# Mutating a minibinder against the RNA-binding protein KhpA

The target is the RNA-binding protein KhpA from unclassified Acidobacteriota.

Target sequence: MAELQSEGEGGHPLRAVIEVVVRALVDHPDDVRVTESERRGVRVFELRTAPGDMGKIIGRQGRTAAALRTLLAVAAEHQGRRAQLDIKD

Starting binder: MTPKEGKRLTREATSILIDRMGERPVEKGRTEEARKLFVKGVRSLKKYAKNYLKALDEEEANQ

All structures and binding outcomes here are computed predictions, not measurements.

## Candidate 1: L9K

Note that L9K is expected to leave the complex about as strong as before. On the binder's first helix, leucine and lysine alike only graze target T70, so there is probably little packing to lose. Elsewhere, binder R20 gains contact with target L25, while binder R24 loses its salt bridge to target D27. The starting binder remains the working design.

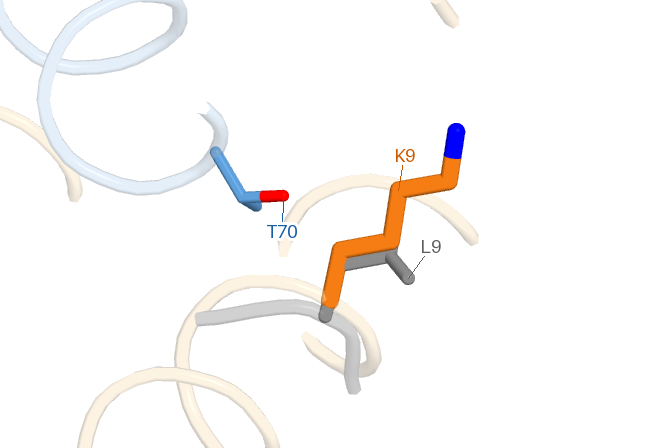
L9K beside target T70, with the old side chain gray, the new one orange and the target residue blue. Dashes in these pictures mark polar contacts in a single prediction; the description keeps to bonds found in a majority of the models.

## Candidate 2: T10W/T14Y/L17W/R24K

The modelled interface after T10W/T14Y/L17W/R24K is plausibly far less stable. Beforehand, on the first helix, binder T10 rests on target L71, binder T14 skims it, and binder L17 lies against target A67 and L68. Binder R24 hydrogen-bonds to the backbone of target L25 and pairs with target D27.

The candidate cannot be placed reliably. The new aromatic rings may crowd the target helix, but no mutation can be blamed individually, and none is kept.

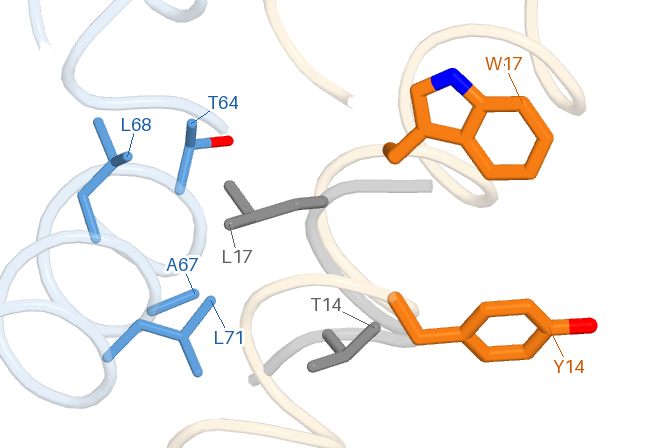
L17W and T14Y, overlaid on the earlier pose, near target T64, A67, L68 and L71.

## Candidate 3: T10E/M21Y

The binder is modified through T10E/M21Y, and its predicted affinity falls sharply. These first-helix positions originally touch target L71 and A24, respectively, and no dependable pose emerges once they change. A charge beside leucine or a bulky ring against alanine could each be responsible. The working design stands.

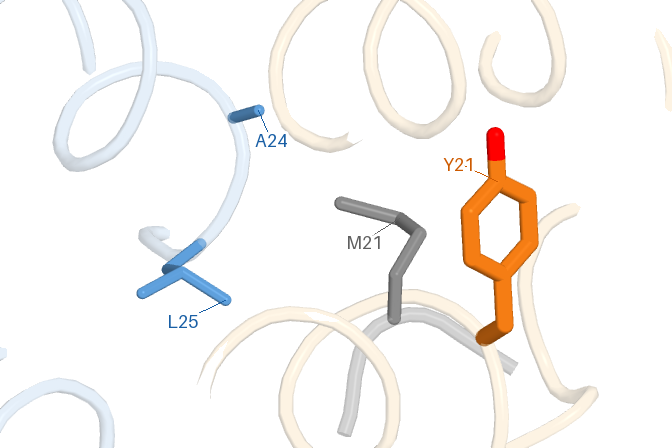
M21Y, overlaid on the earlier pose, near target A24 and L25.

## Candidate 4: L45K

It would seem that L45K leaves predicted affinity lower. Binder L45, on the second helix, sits against target V17 and L71, whereas the lysine version has no trustworthy placement. A likely reason is that this nonpolar patch cannot compensate a charge for the water it sheds. Leucine stays.

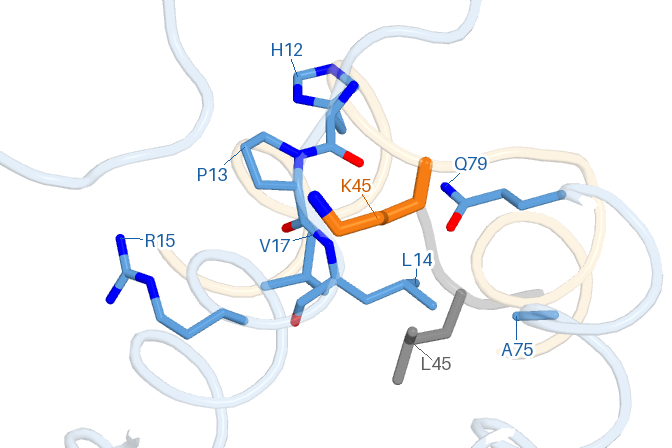
L45K, overlaid on the earlier pose, with target residues including L14, V17 and A75.

## Candidate 5: L45E

In this model, L45E appears to leave the binder worse at binding the target. Replacing the leucine that meets target V17 and L71 again makes the pose uncertain. Since both signs of charge fare poorly, the site probably needs a hydrophobic side chain. The mutation is dropped.

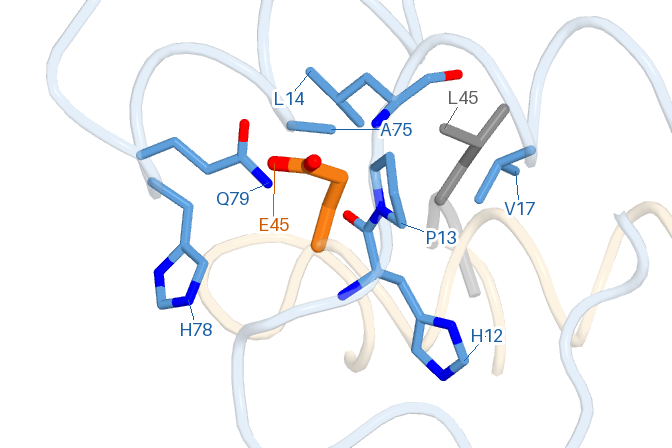
L45E, overlaid on the earlier pose, with target residues including L14, V17, A75 and H78.

## Candidate 6: F38I

Note that F38I is expected to strengthen the complex greatly. On the second helix, binder F38 covers target V21, A24 and L25, while isoleucine only brushes A24. The pose shifts: binder M1 reaches target E77, and binder L9 settles on target T70 and V74. Binder I16, L45 and Y48 lose their packing against target R63, L71 and A75, respectively.

The benefit may therefore come from reseating the whole binder, since the mutated residue itself touches less. F38I enters the working design.

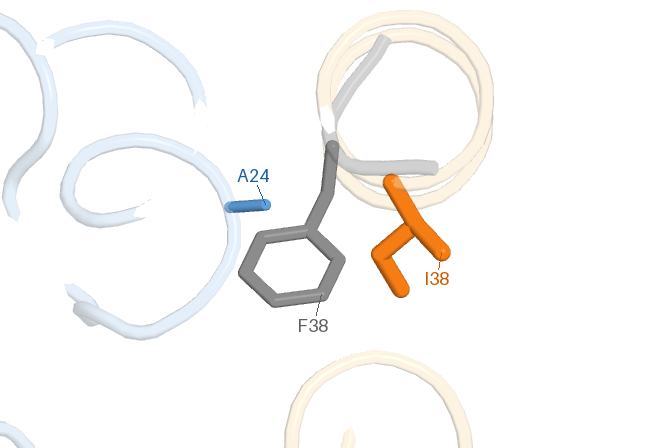
F38I beside target A24, with the old binder overlaid on the new pose.

## Candidate 7: A13M/L17Y/R20L/N51V

After A13M/L17Y/R20L/N51V, the computed interface is plausibly much less stable. In the working design, binder A13 nestles among target A67, T70 and L71, and binder L17 meets target A67 and L68. Binder R20 and N51 make only glancing contacts.

No reliable pose results. Larger side chains at positions 13 and 17 may prevent close approach of the helices, although neither is tested alone. The set is discarded.

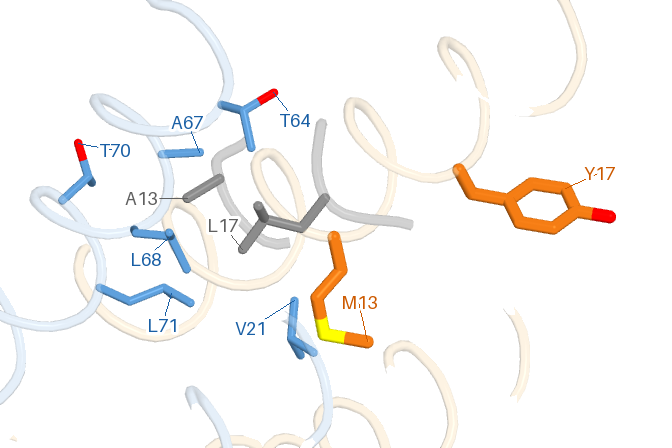
L17Y and A13M, overlaid on the earlier pose, with target residues including A67, L68, T70 and L71.

## Candidate 8: L17F/R20A

With L17F/R20A, the binder's predicted affinity drops steeply. The mutations replace the leucine against target A67 and L68 and an arginine that skims target L25 and T64, leaving the placement unresolved. Every aromatic tried at binder position 17 has now accompanied a large loss, which suggests limited room, though other mutations always come along. Neither change is kept.

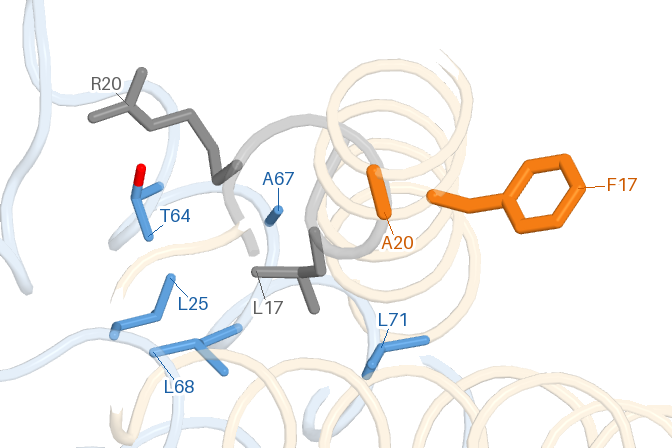
L17F and R20A, overlaid on the earlier pose, near target L25, T64, A67, L68 and L71.

## Candidate 9: R30T/I38K/G41V/Y48I

It would seem that R30T/I38K/G41V/Y48I leaves computed affinity far lower. In the binder's loop, R30T removes a hydrogen bond to the backbone of target D27. On the second helix, K38 still only grazes target A24, V41 adds packing on target V20 and A24, and I48 keeps target V17 but loses L14.

Binder L17 also trades target L68 for L71, and binder R24 loses hydrogen bonds to the backbone of target A24 and V26. Together these losses may outweigh the new packing. The working design is unchanged.

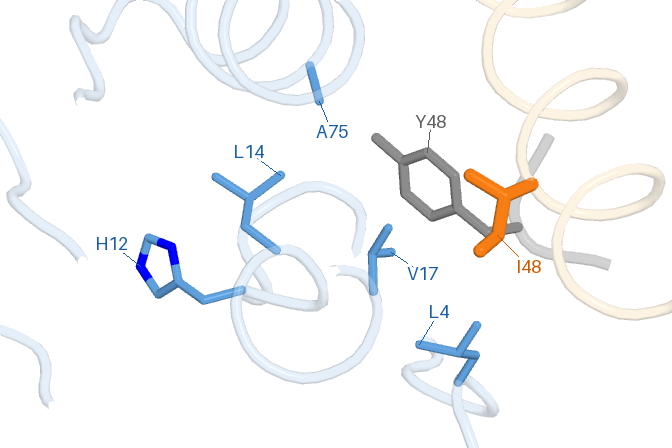
Y48I among target L4, H12, L14, V17 and A75.

## Candidate 10: K47E/Y52L

In this model, K47E/Y52L appears to make the binder better at binding. Both mutations lie on the second helix. K47E gives up a salt bridge to target E3. Y52L retains packing on target A75 and H78 but loses contact with V74 and a hydrogen bond to H78.

Binder Y48 and A55 gain packing on target A75 and H78, respectively, while binder A13 leaves target L71 and binder L37 leaves target A24. A snugger fit near target H78 may explain the improvement, which cannot be assigned to either mutation. Both join the working design.

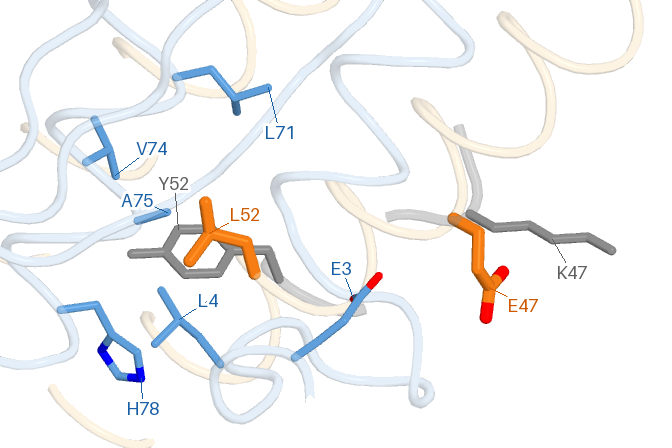
Y52L and K47E with target residues including E3, V74, A75 and H78.

## Candidate 11: R30M/V39K

Note that R30M/V39K is expected to leave the complex essentially unchanged. Neither binder position, in the loop or on the second helix, holds a lasting target contact before or after, which probably explains the tolerance. Binder R24 gains packing on target V26, but the pair is not adopted.

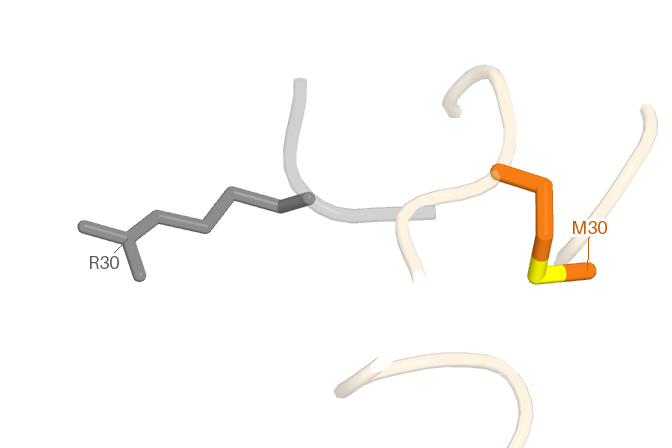
R30M, with the old binder overlaid on the new pose and no target residue near enough to draw.

## Candidate 12: E33R

The predicted interface after E33R is plausibly as stable as before. Binder E33, on the second helix, has no persistent target partner. Arginine forms a salt bridge with target D30 but also approaches the positive target R23, so attraction and repulsion may cancel. Glutamate stays.

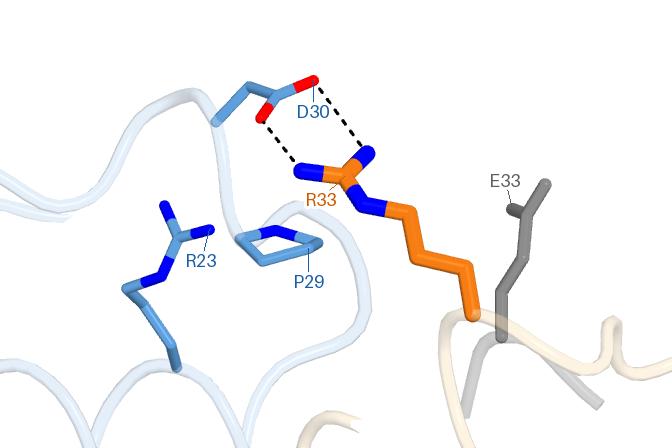
E33R near target R23, P29 and D30.

## Candidate 13: L9F/A13V/R24A/L56V

The binder is altered through L9F/A13V/R24A/L56V, and its modelled affinity falls a long way. Previously, binder L9 lies on target T70 and V74, binder A13 on target A67 and T70, and binder L56 on target H78. Binder R24 bonds to the backbone of target A24, L25 and V26 and pairs with D27.

The candidate has no convincing pose. Alanine cannot reproduce the arginine's polar network, a plausible cost, although the other mutations may contribute. None is carried forward.

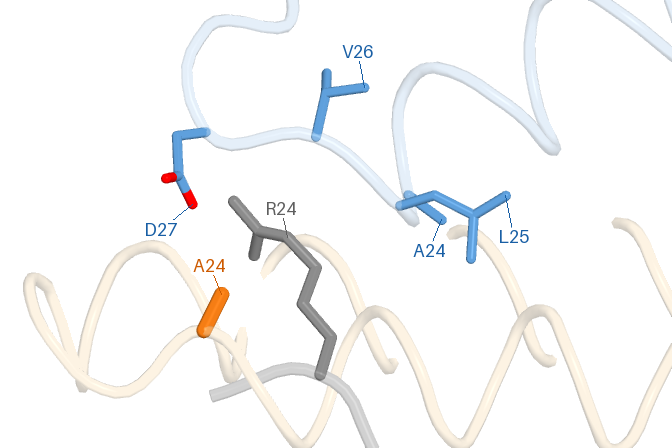
R24A, overlaid on the earlier pose, near target A24, L25, V26 and D27.

## Candidate 14: R35I/I38Y/S44A/N51A

It would seem that R35I/I38Y/S44A/N51A leaves predicted affinity higher. Among these second-helix positions, only 51 gains a contact, with target E9. Position 35 stays off the interface, 38 still skims target A24, and 44 still skims target V17 and V20.

Binder K28 gains a hydrogen bond to the backbone of target V26. Binder R24 loses its bonds to target A24 and V26 and lies against target K56 despite their like charges. These mixed changes do not clearly explain the gain. All four mutations enter the working design.

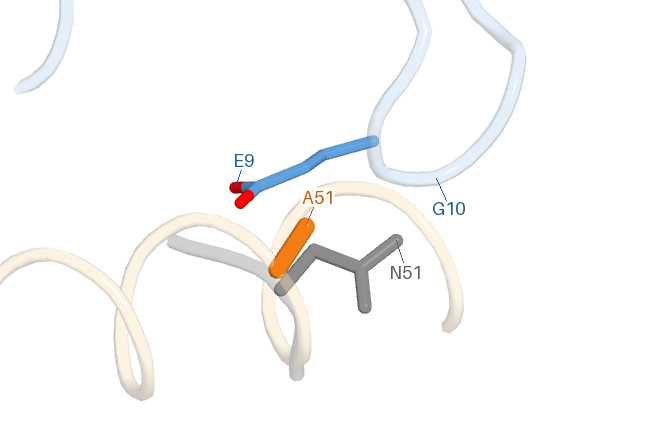
N51A beside target E9 and G10.

## Candidate 15: K40R/A44G

In this model, K40R/A44G appears to leave binding no better or worse. On the second helix, K40R loosens contact with target V20, while glycine, like alanine, only brushes target V17 and V20. These contacts may be peripheral. The working design is retained.

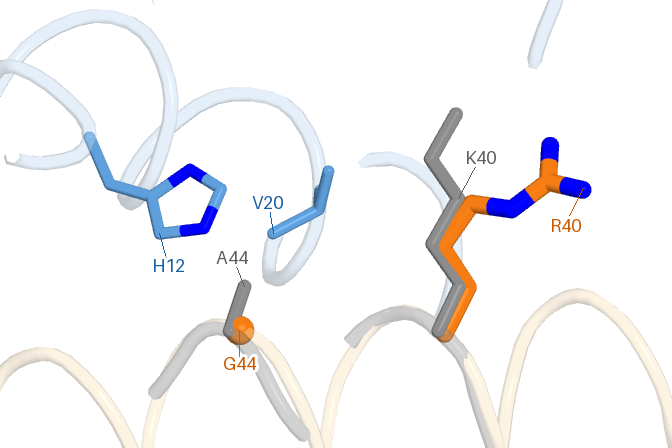
A44G and K40R near target H12 and V20.

## Candidate 16: R20V/A51L

Note that R20V/A51L is expected to leave the complex about as stable. Valine preserves the first helix's packing on target L25, suggesting that charge is dispensable at binder position 20. On the second helix, A51L exchanges packing on target E9 for a faint contact with target L4, and binder E47 loses a hydrogen bond to target H12. The pair is not kept.

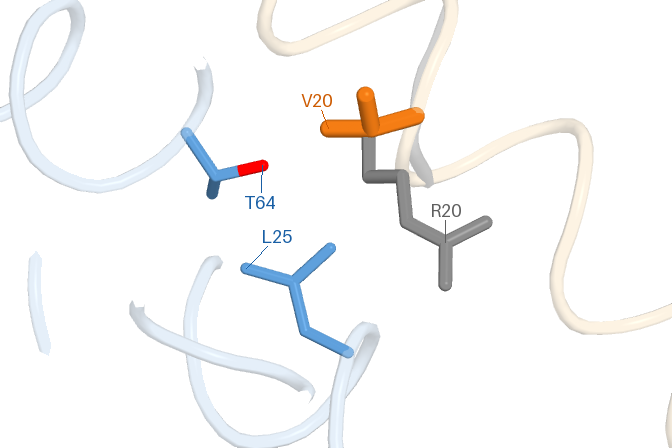
R20V beside target L25 and T64.

## The resulting design

The best design overall is candidate 14, which carries R35I/F38Y/S44A/K47E/N51A/Y52L relative to the start. It is predicted to bind far better than the starting binder, and its interface is modelled with confidence.

Final binder: MTPKEGKRLTREATSILIDRMGERPVEKGRTEEAIKLYVKGVRALKEYAKALLKALDEEEANQ

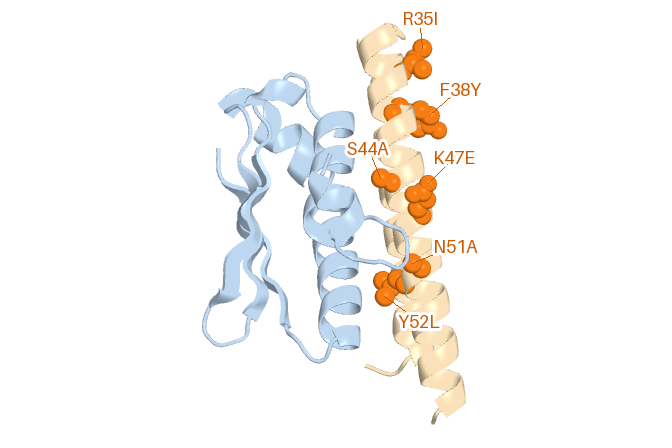
The final complex, with the target pale blue, the binder pale orange and side chains that differ from the start as orange spheres.

## What KhpA wants from a binder

On the binder's first helix, the predictions favor nonpolar side chains of modest size: L9, A13, I16 and L17 against target A67, L68, T70 and V74, and M21 against target V21, A24 and L25. They also favor keeping binder R24, which bonds to the backbone of target L25 and pairs with target D27. Enlarging binder positions 13 or 17, or replacing T10 or R24, accompanies large losses, though always alongside other mutations.

On the second helix, the predictions favor a hydrophobic L45, which ends up against target V21, and disfavor either charge there. Binder Y48 spreads its ring over target L14, V17 and A75, while nonpolar binder L52, A55 and L56 gather around target H78. Isoleucine is strongly preferred to the original phenylalanine at binder position 38, yet the final tyrosine shows that this is no simple rule about size. Mutations away from the interface, or a salt bridge placed beside a like charge, bring no clear predicted benefit.